Target, a PemK/MazF family toxin of a type II toxin-antitoxin system from the Bacteroidota/Chlorobiota group: MVKRGEIYYDLRYEYPTLGNVDDKLIIILNKIYLPTQDIIAVPVATAKTSRKYNHGCNQRVGIFYLEANKDFFTNNTCVQLFVLNSGKTITEEKFQEKLNSKTMISKGILKSETIIKLVKCITDLKDDIPEFLHPFLF

Starting binder, a nanobody (VHH): EVQLVESGGGLVQAGGSLGLSCSASGLSLELLRMGWYRQAPGKQREFVARIFDNGVIFYADTVKGRFTISRDNAKNTVYLQMNSLKPEDTAVYYCSSRYLDGGDYWGQGTLVTVSS

The predicted pose of the binder on its target:
């Protein structure tokens, strides 16, 4: 049973656009996980460029920015909320299959303070998120 | 600050074997995986093999069964044993690492030439 704000390492993550496969850290976003519901998660990326974002919600670009050492991550990190626009989910069956094959690995959980701000950011992006995801997120 | 140094490249006859190694040094971060890529002249860099911190391994289809990736955690070193080498395996081989901070690091490459 997953919780909102949990961090997993997906060894074969597929972006919805272009179908690129890579290993990615992902953050679980489901409000309440029920066994019959799909899992909603978004990947993160390190912000190694000189580009600066404000800590927290960057609505224009669909990114929630975490400054280094404010939470789980030791480097500046972009939570890629814009992926939600695709409507991608992970079925319960697929998620369990990845856990059993060790291609989905639990790494930690965001602090409650960060999760509250993340939820507010997702709410601010609600109009960009497909309606069928709303029961899982809100 | 993370530095990767490949070694073991050289000239080898088709059907032969060669072992590559890659040592990582620098900032101590939580390592997520190490791997090997290669680039032949005039072609795009391609994935060869990858080993994750939990021991899960992936290979490109073109090398599966012939190449073996392994890791020595005590030395921060990854190895690529290449057997049954073919002329099409000729390339510059690059070591790569990825850390929990999301950083990707690359070595300068080591040339492997497989002659007929």

The site combined an acidic pair on the target, D22 and D23, with a largely nonpolar patch formed by Y9, L11 and L25. Binder R33 (CDR1) and R98 (CDR3) formed salt bridges with the pair, while L32, F52, V56, F58 and L100 packed against the patch. CDR3 also hydrogen-bonded to target T46 and N75, and binder E30 paired with target K107.

Residues are numbered sequentially along each chain, without an antibody numbering scheme. All structures and outcomes here were computed, and none was measured.

## Mutant 1: N54Y/F58Y

Predicted binding after N54Y/F58Y deteriorated sharply. In CDR2, N54 had hydrogen-bonded to the backbone of target K102, and F58 had packed against target L11 and R12. The mutant could not be placed reliably, so its contacts were unknown. A bulky ring at 54 or an added hydroxyl at 58 may have disturbed the fit.

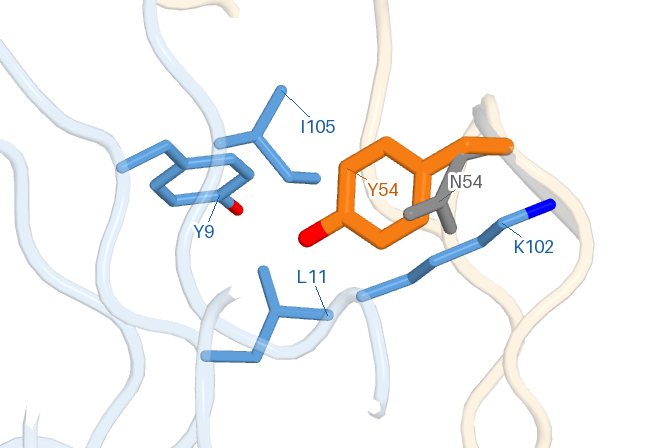
N54Y, overlaid on the earlier design's pose near target Y9, L11, K102 and I105, with the old side chain gray, the new one orange and target residues blue. The close-ups each come from a single predicted structure, whose polar contacts are dashed; the description keeps to bonds found in a majority of the models.

## Mutant 2: F52L/D104P

The F52L/D104P mutant was predicted to bind far worse. F52 in CDR2 had lain against target Y9, L11 and D23, whereas D104 in CDR3 only grazed target K48. No dependable pose emerged. Leucine offers less flat surface than phenylalanine, and proline restricts the backbone, so either edit could have been responsible.

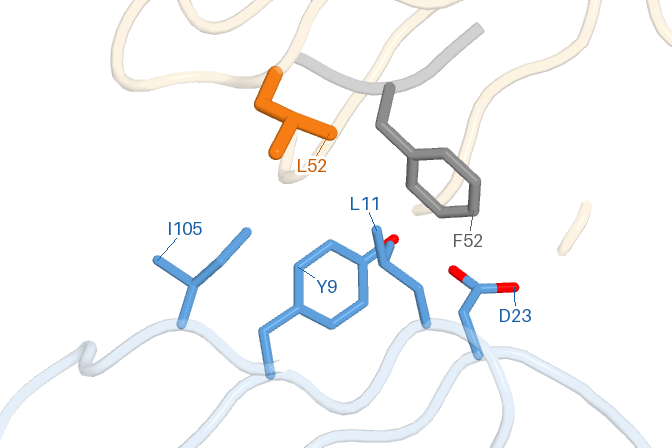
F52L beside target Y9, L11, D23 and I105.

## Mutant 3: L32A/F58W

With L32A/F58W, computed affinity fell steeply. L32 in CDR1 had packed on target Y9, and F58 on target L11 and R12. Alanine removed most of one side chain while tryptophan enlarged the other, but the modelled complex was too uncertain to reveal a gap or a clash. The starting sequence remained the working design.

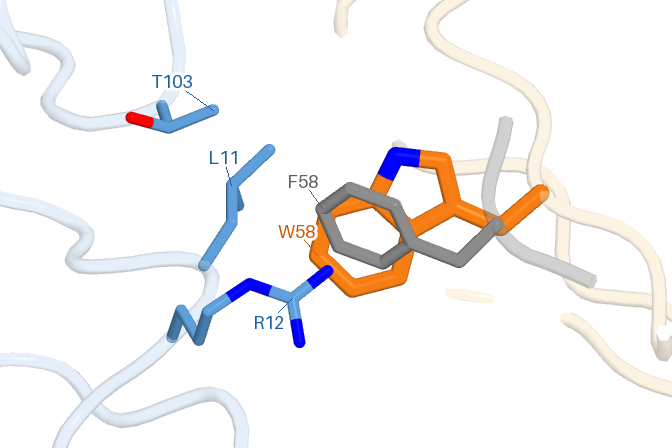
F58W beside target L11, R12 and T103.

## Mutant 4: R50N/F52H

Modelled binding improved after R50N/F52H. Position 50 in CDR2 only brushed target D23, before and after. H52 kept the ring's packing on target Y9, L11 and D23 and added a hydrogen bond to Y9. Binder L32 gained contact with target L25, and binder L100 with target K107.

The new hydrogen bond was a tempting explanation, but the two edits could not be separated. Both entered the working design.

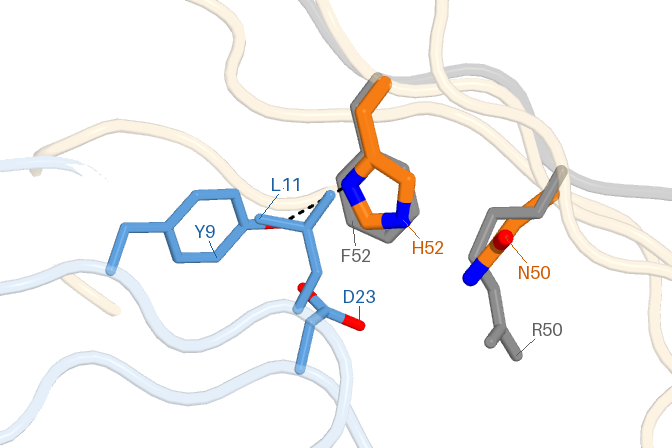
F52H and R50N beside target Y9, L11 and D23.

## Mutant 5: L100N/G102D

For L100N/G102D, the prediction was much weaker binding. In CDR3, L100 had packed against target F72 and K107, but N100 made no lasting contact. D102 exchanged glycine's backbone hydrogen bond to target T46 for a bond to target N75. Binder L32 also lost its packing, and E30 its salt bridge. One new polar contact apparently could not replace so much nonpolar contact.

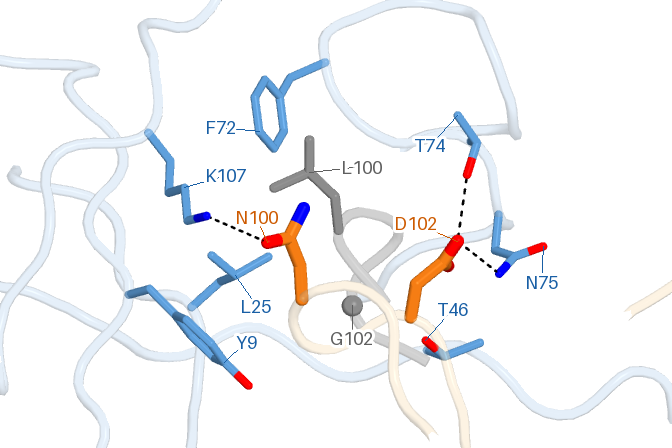
L100N and G102D among target Y9, L25, T46, F72, T74, N75 and K107.

## Mutant 6: R33N/Y105T

Expected affinity dropped far below that of the working design with R33N/Y105T. R33 had bridged to target D22 and D23, and Y105 in CDR3 had hydrogen-bonded to target N75. Both replacements were shorter, and asparagine lacked the positive charge. Losing either interaction could have mattered, though no reliable pose was available to check.

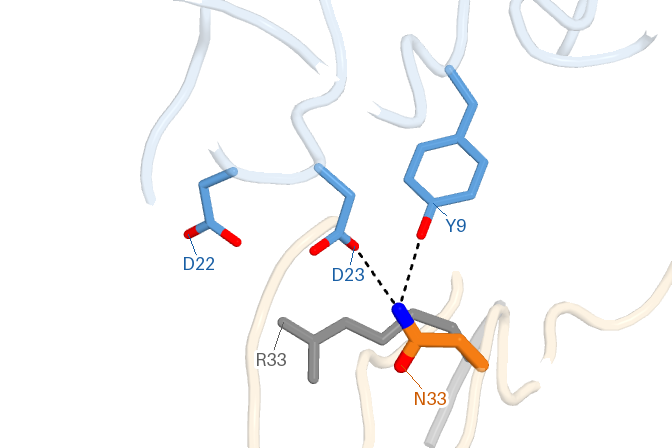
R33N beside target Y9, D22 and D23.

## Mutant 7: N54T/G103V

Predicted binding deteriorated greatly after N54T/G103V. T54 packed on target K102 and I105 but lost asparagine's hydrogen bond to the K102 backbone. In CDR3, V103 packed on target T46, where glycine had made a backbone hydrogen bond. Each edit thus traded a directional bond for packing. The trade seemed unfavorable, although branched side chains may also have strained the loops.

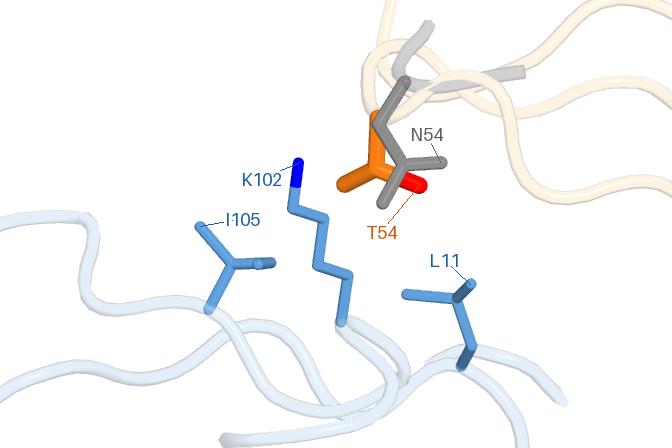
N54T beside target L11, K102 and I105.

## Mutant 8: N54E/L100M

The N54E/L100M mutant was computed to bind far more weakly, and its position on the target was uncertain. Glutamate cannot donate a hydrogen bond as asparagine can, which may have cost the link to the backbone of target K102. Methionine kept position 100 nonpolar but changed the shape that had fitted against target F72 and K107.

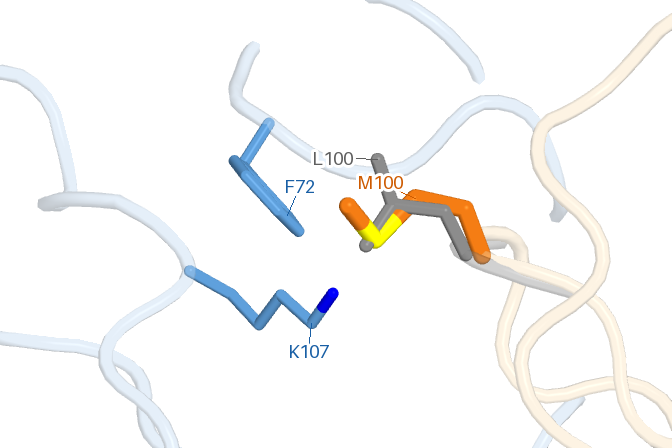
L100M beside target F72 and K107.

## Mutant 9: L32P/N50R

For L32P/N50R, predicted affinity fell. P32 only grazed target Y9, where leucine had packed on both Y9 and L25. R50 gained a salt bridge to target D23 and a hydrogen bond to the backbone of target L11. Meanwhile, binder R33 lost its packing on D23, H52 its bond to Y9, and E30 its bridge to target K107. The arginine's new contacts may have come at its neighbors' expense.

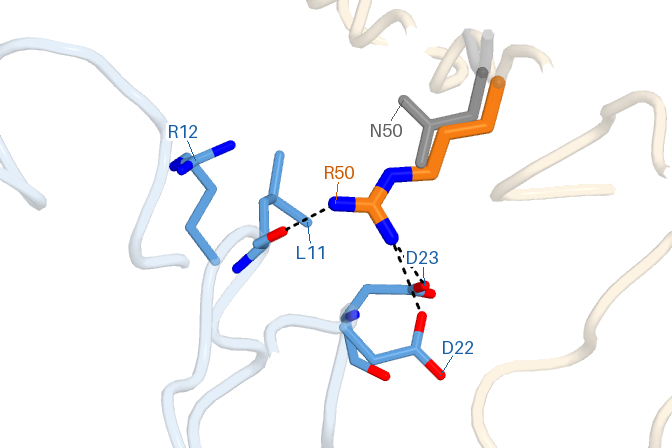
N50R beside target L11, R12, D22 and D23.

## Mutant 10: S28T/H52F

Computed binding improved after S28T/H52F. Position 28 in CDR1 had no persistent target contact with either side chain. The restored F52 packed on target Y9, L11 and D23 without histidine's hydrogen bond, and binder R98 gained packing on Y9.

That hydrogen bond was therefore dispensable, which suggested that ring packing mattered more here. The working design now differed from the start by S28T/R50N.

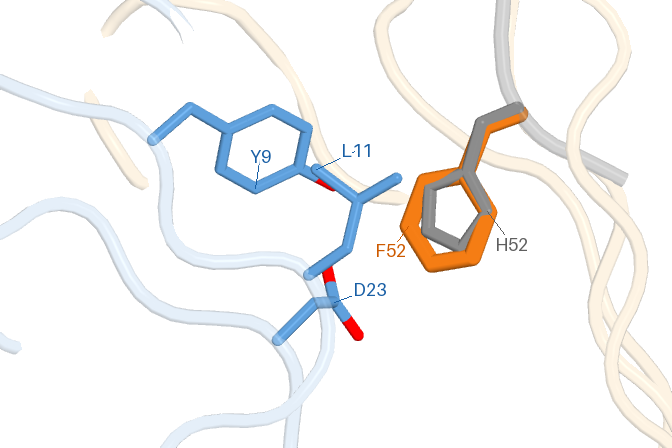
H52F beside target Y9, L11 and D23.

## Mutant 11: F52Y/D101L

The F52Y/D101L mutant was expected to bind less well. Y52 kept the ring contacts and added a hydrogen bond to target D23. In CDR3, D101 had hydrogen-bonded to and packed against target N75, whereas L101 packed on target F72 and F73 and bonded to N75 through its backbone. Binder L100 shifted from F72 to target L25, and R98 lost contact with target Y9. The contacts offered no clear cause for the decline.

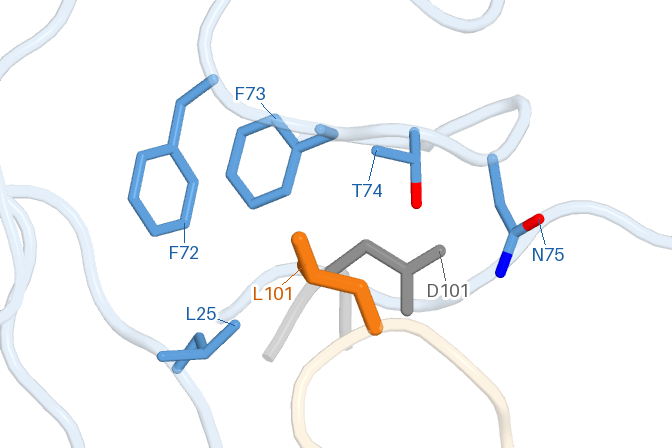
D101L beside target L25, F72, F73, T74 and N75.

## Mutant 12: L32F/L100I

With L32F/L100I, modelled affinity declined. The larger F32 reached target L11 and K107 as well as Y9, while I100 kept K107 but lost target F72. The salt bridge from binder E30 to K107 disappeared, as did R98's packing on Y9. Both edited residues touched K107, so they may have competed for space despite remaining hydrophobic.

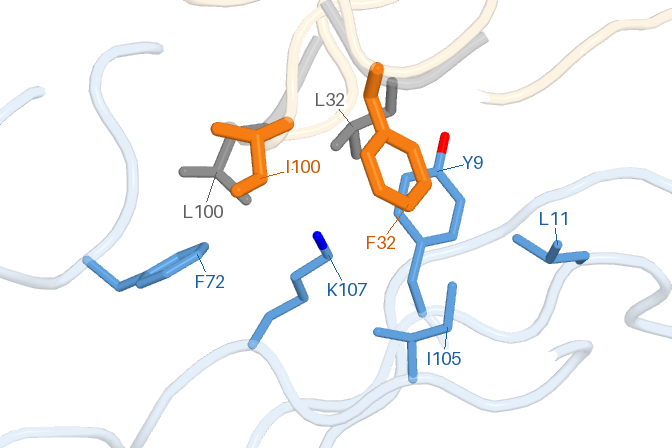
L100I and L32F among target Y9, L11, F72, I105 and K107.

## Mutant 13: L29K/L32P

Predicted binding improved after L29K/L32P. In CDR1, K29 only skimmed target T74, as leucine had, and P32 kept the packing on target Y9. Binder L100 moved from target F72 onto Y9 and L25, and F58 gained target T103. The bridge from binder E30 to target K107 was lost.

A compact proline may have left room for L100, which also reached Y9 in mutant 9. The opposite outcomes of these two mutants showed that context mattered. Both edits joined the working design.

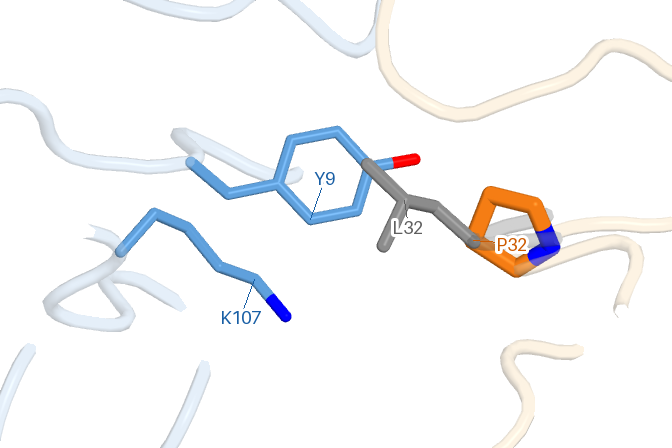
L32P beside target Y9 and K107.

## Mutant 14: K29G/P32L

For K29G/P32L, the prediction was weaker binding. G29 made no regular target contact, and L32 packed on target Y9 as proline had. Binder E30 regained its bridge to target K107, but L100 left Y9, R33 lost its bridge to target D22, and D101 lost a backbone bond to target T46. This fitted the idea that proline made room for L100, although glycine could also have loosened CDR1.

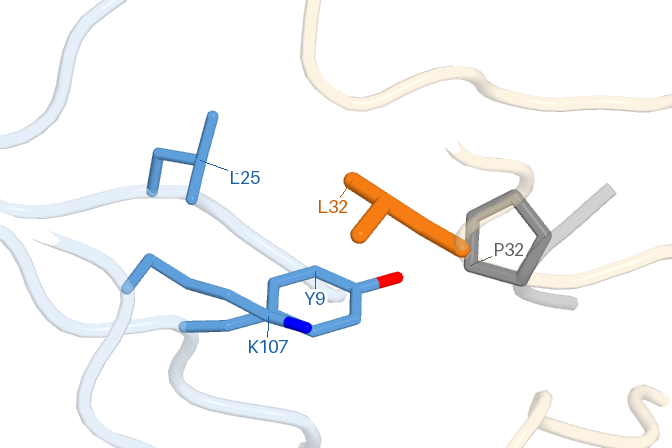
P32L beside target Y9, L25 and K107.

## Mutant 15: R33N/G102D

Computed affinity fell sharply with R33N/G102D. N33 made a hydrogen bond to target D23 in place of arginine's salt bridges to D22 and D23. D102 bonded to target N75, which glycine had only brushed. Together, the edits removed a positive charge and added a negative one against an acidic site, a plausible cause of the loss. Each had also appeared in an earlier mutant that fared far worse, but never alone.

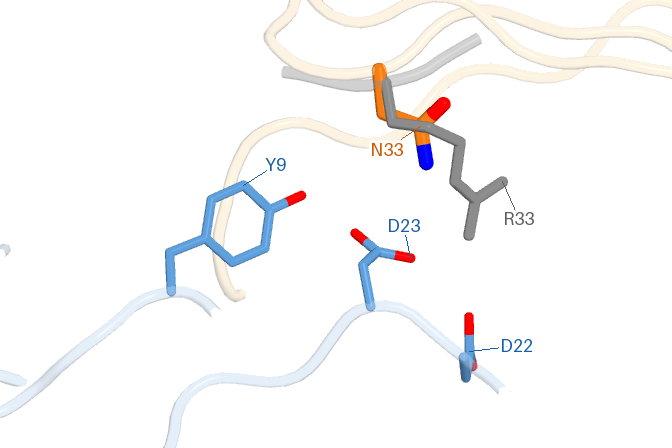
R33N beside target Y9, D22 and D23.

## Mutant 16: L31P/N50R

Modelled binding deteriorated after L31P/N50R. Position 31 in CDR1 made no sustained target contact either way. R50 formed a salt bridge with target D22, yet binder P32 lost its packing on target Y9, and F58 on target T103. As in mutant 9, an extra salt bridge came with lost contacts nearby, though a second consecutive proline could equally have reshaped CDR1.

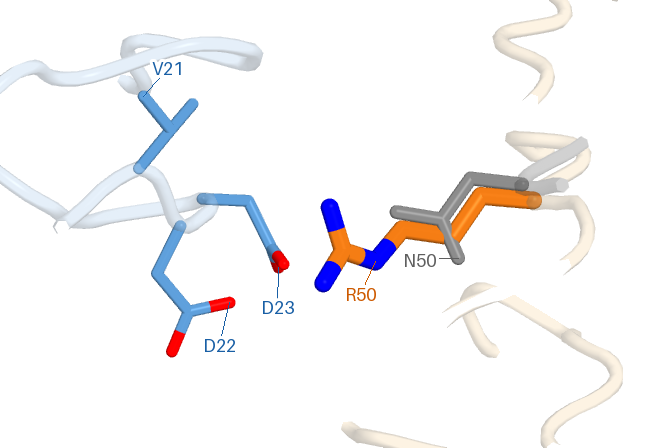
N50R beside target V21, D22 and D23.

## The resulting design

The best design overall was mutant 13, which carried S28T/L29K/L32P/R50N: EVQLVESGGGLVQAGGSLGLSCSASGLTKELPRMGWYRQAPGKQREFVANIFDNGVIFYADTVKGRFTISRDNAKNTVYLQMNSLKPEDTAVYYCSSRYLDGGDYWGQGTLVTVSS

It was predicted to bind far better than the start, with a confidently modelled interface. Of the four changed residues, only P32 packed against the target, so much of the gain was probably indirect.

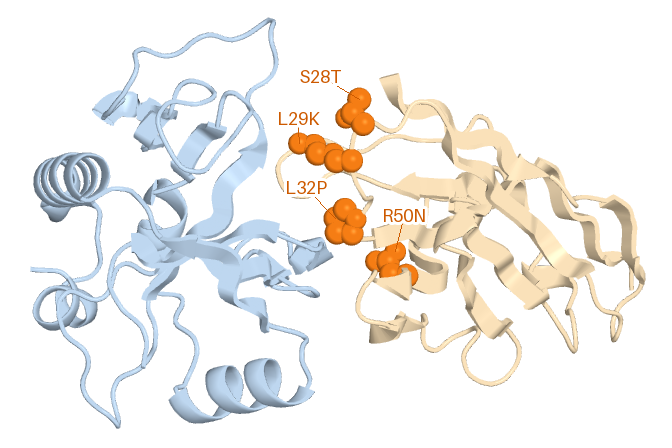
The whole final complex, with the target pale blue, the binder pale orange and the side chains that differ from the start as orange spheres.

## What this target wants

The predictions favored arginines at binder positions 33 and 98, facing target D22 and D23, although 98 was never varied. Around them, they favored nonpolar packing: F52 on target Y9 and L11, V56 and F58 on L11, and compact P32 alongside L100, which covered Y9, L25 and K107. At the edges, the best design kept N54 bonded to the backbone of target K102 and D101 bonded to target T46, T74 and N75, followed by glycines at 102 and 103.

The predictions disfavored mutants that removed R33, replaced N54, F58 or L100, or put larger side chains in place of those glycines. They also favored asparagine over a third arginine at position 50. Because every edit came with a partner, these preferences remained inferences. Added hydrogen bonds and salt bridges were no guarantee of better predicted binding, so each had to be weighed against the contacts lost around it.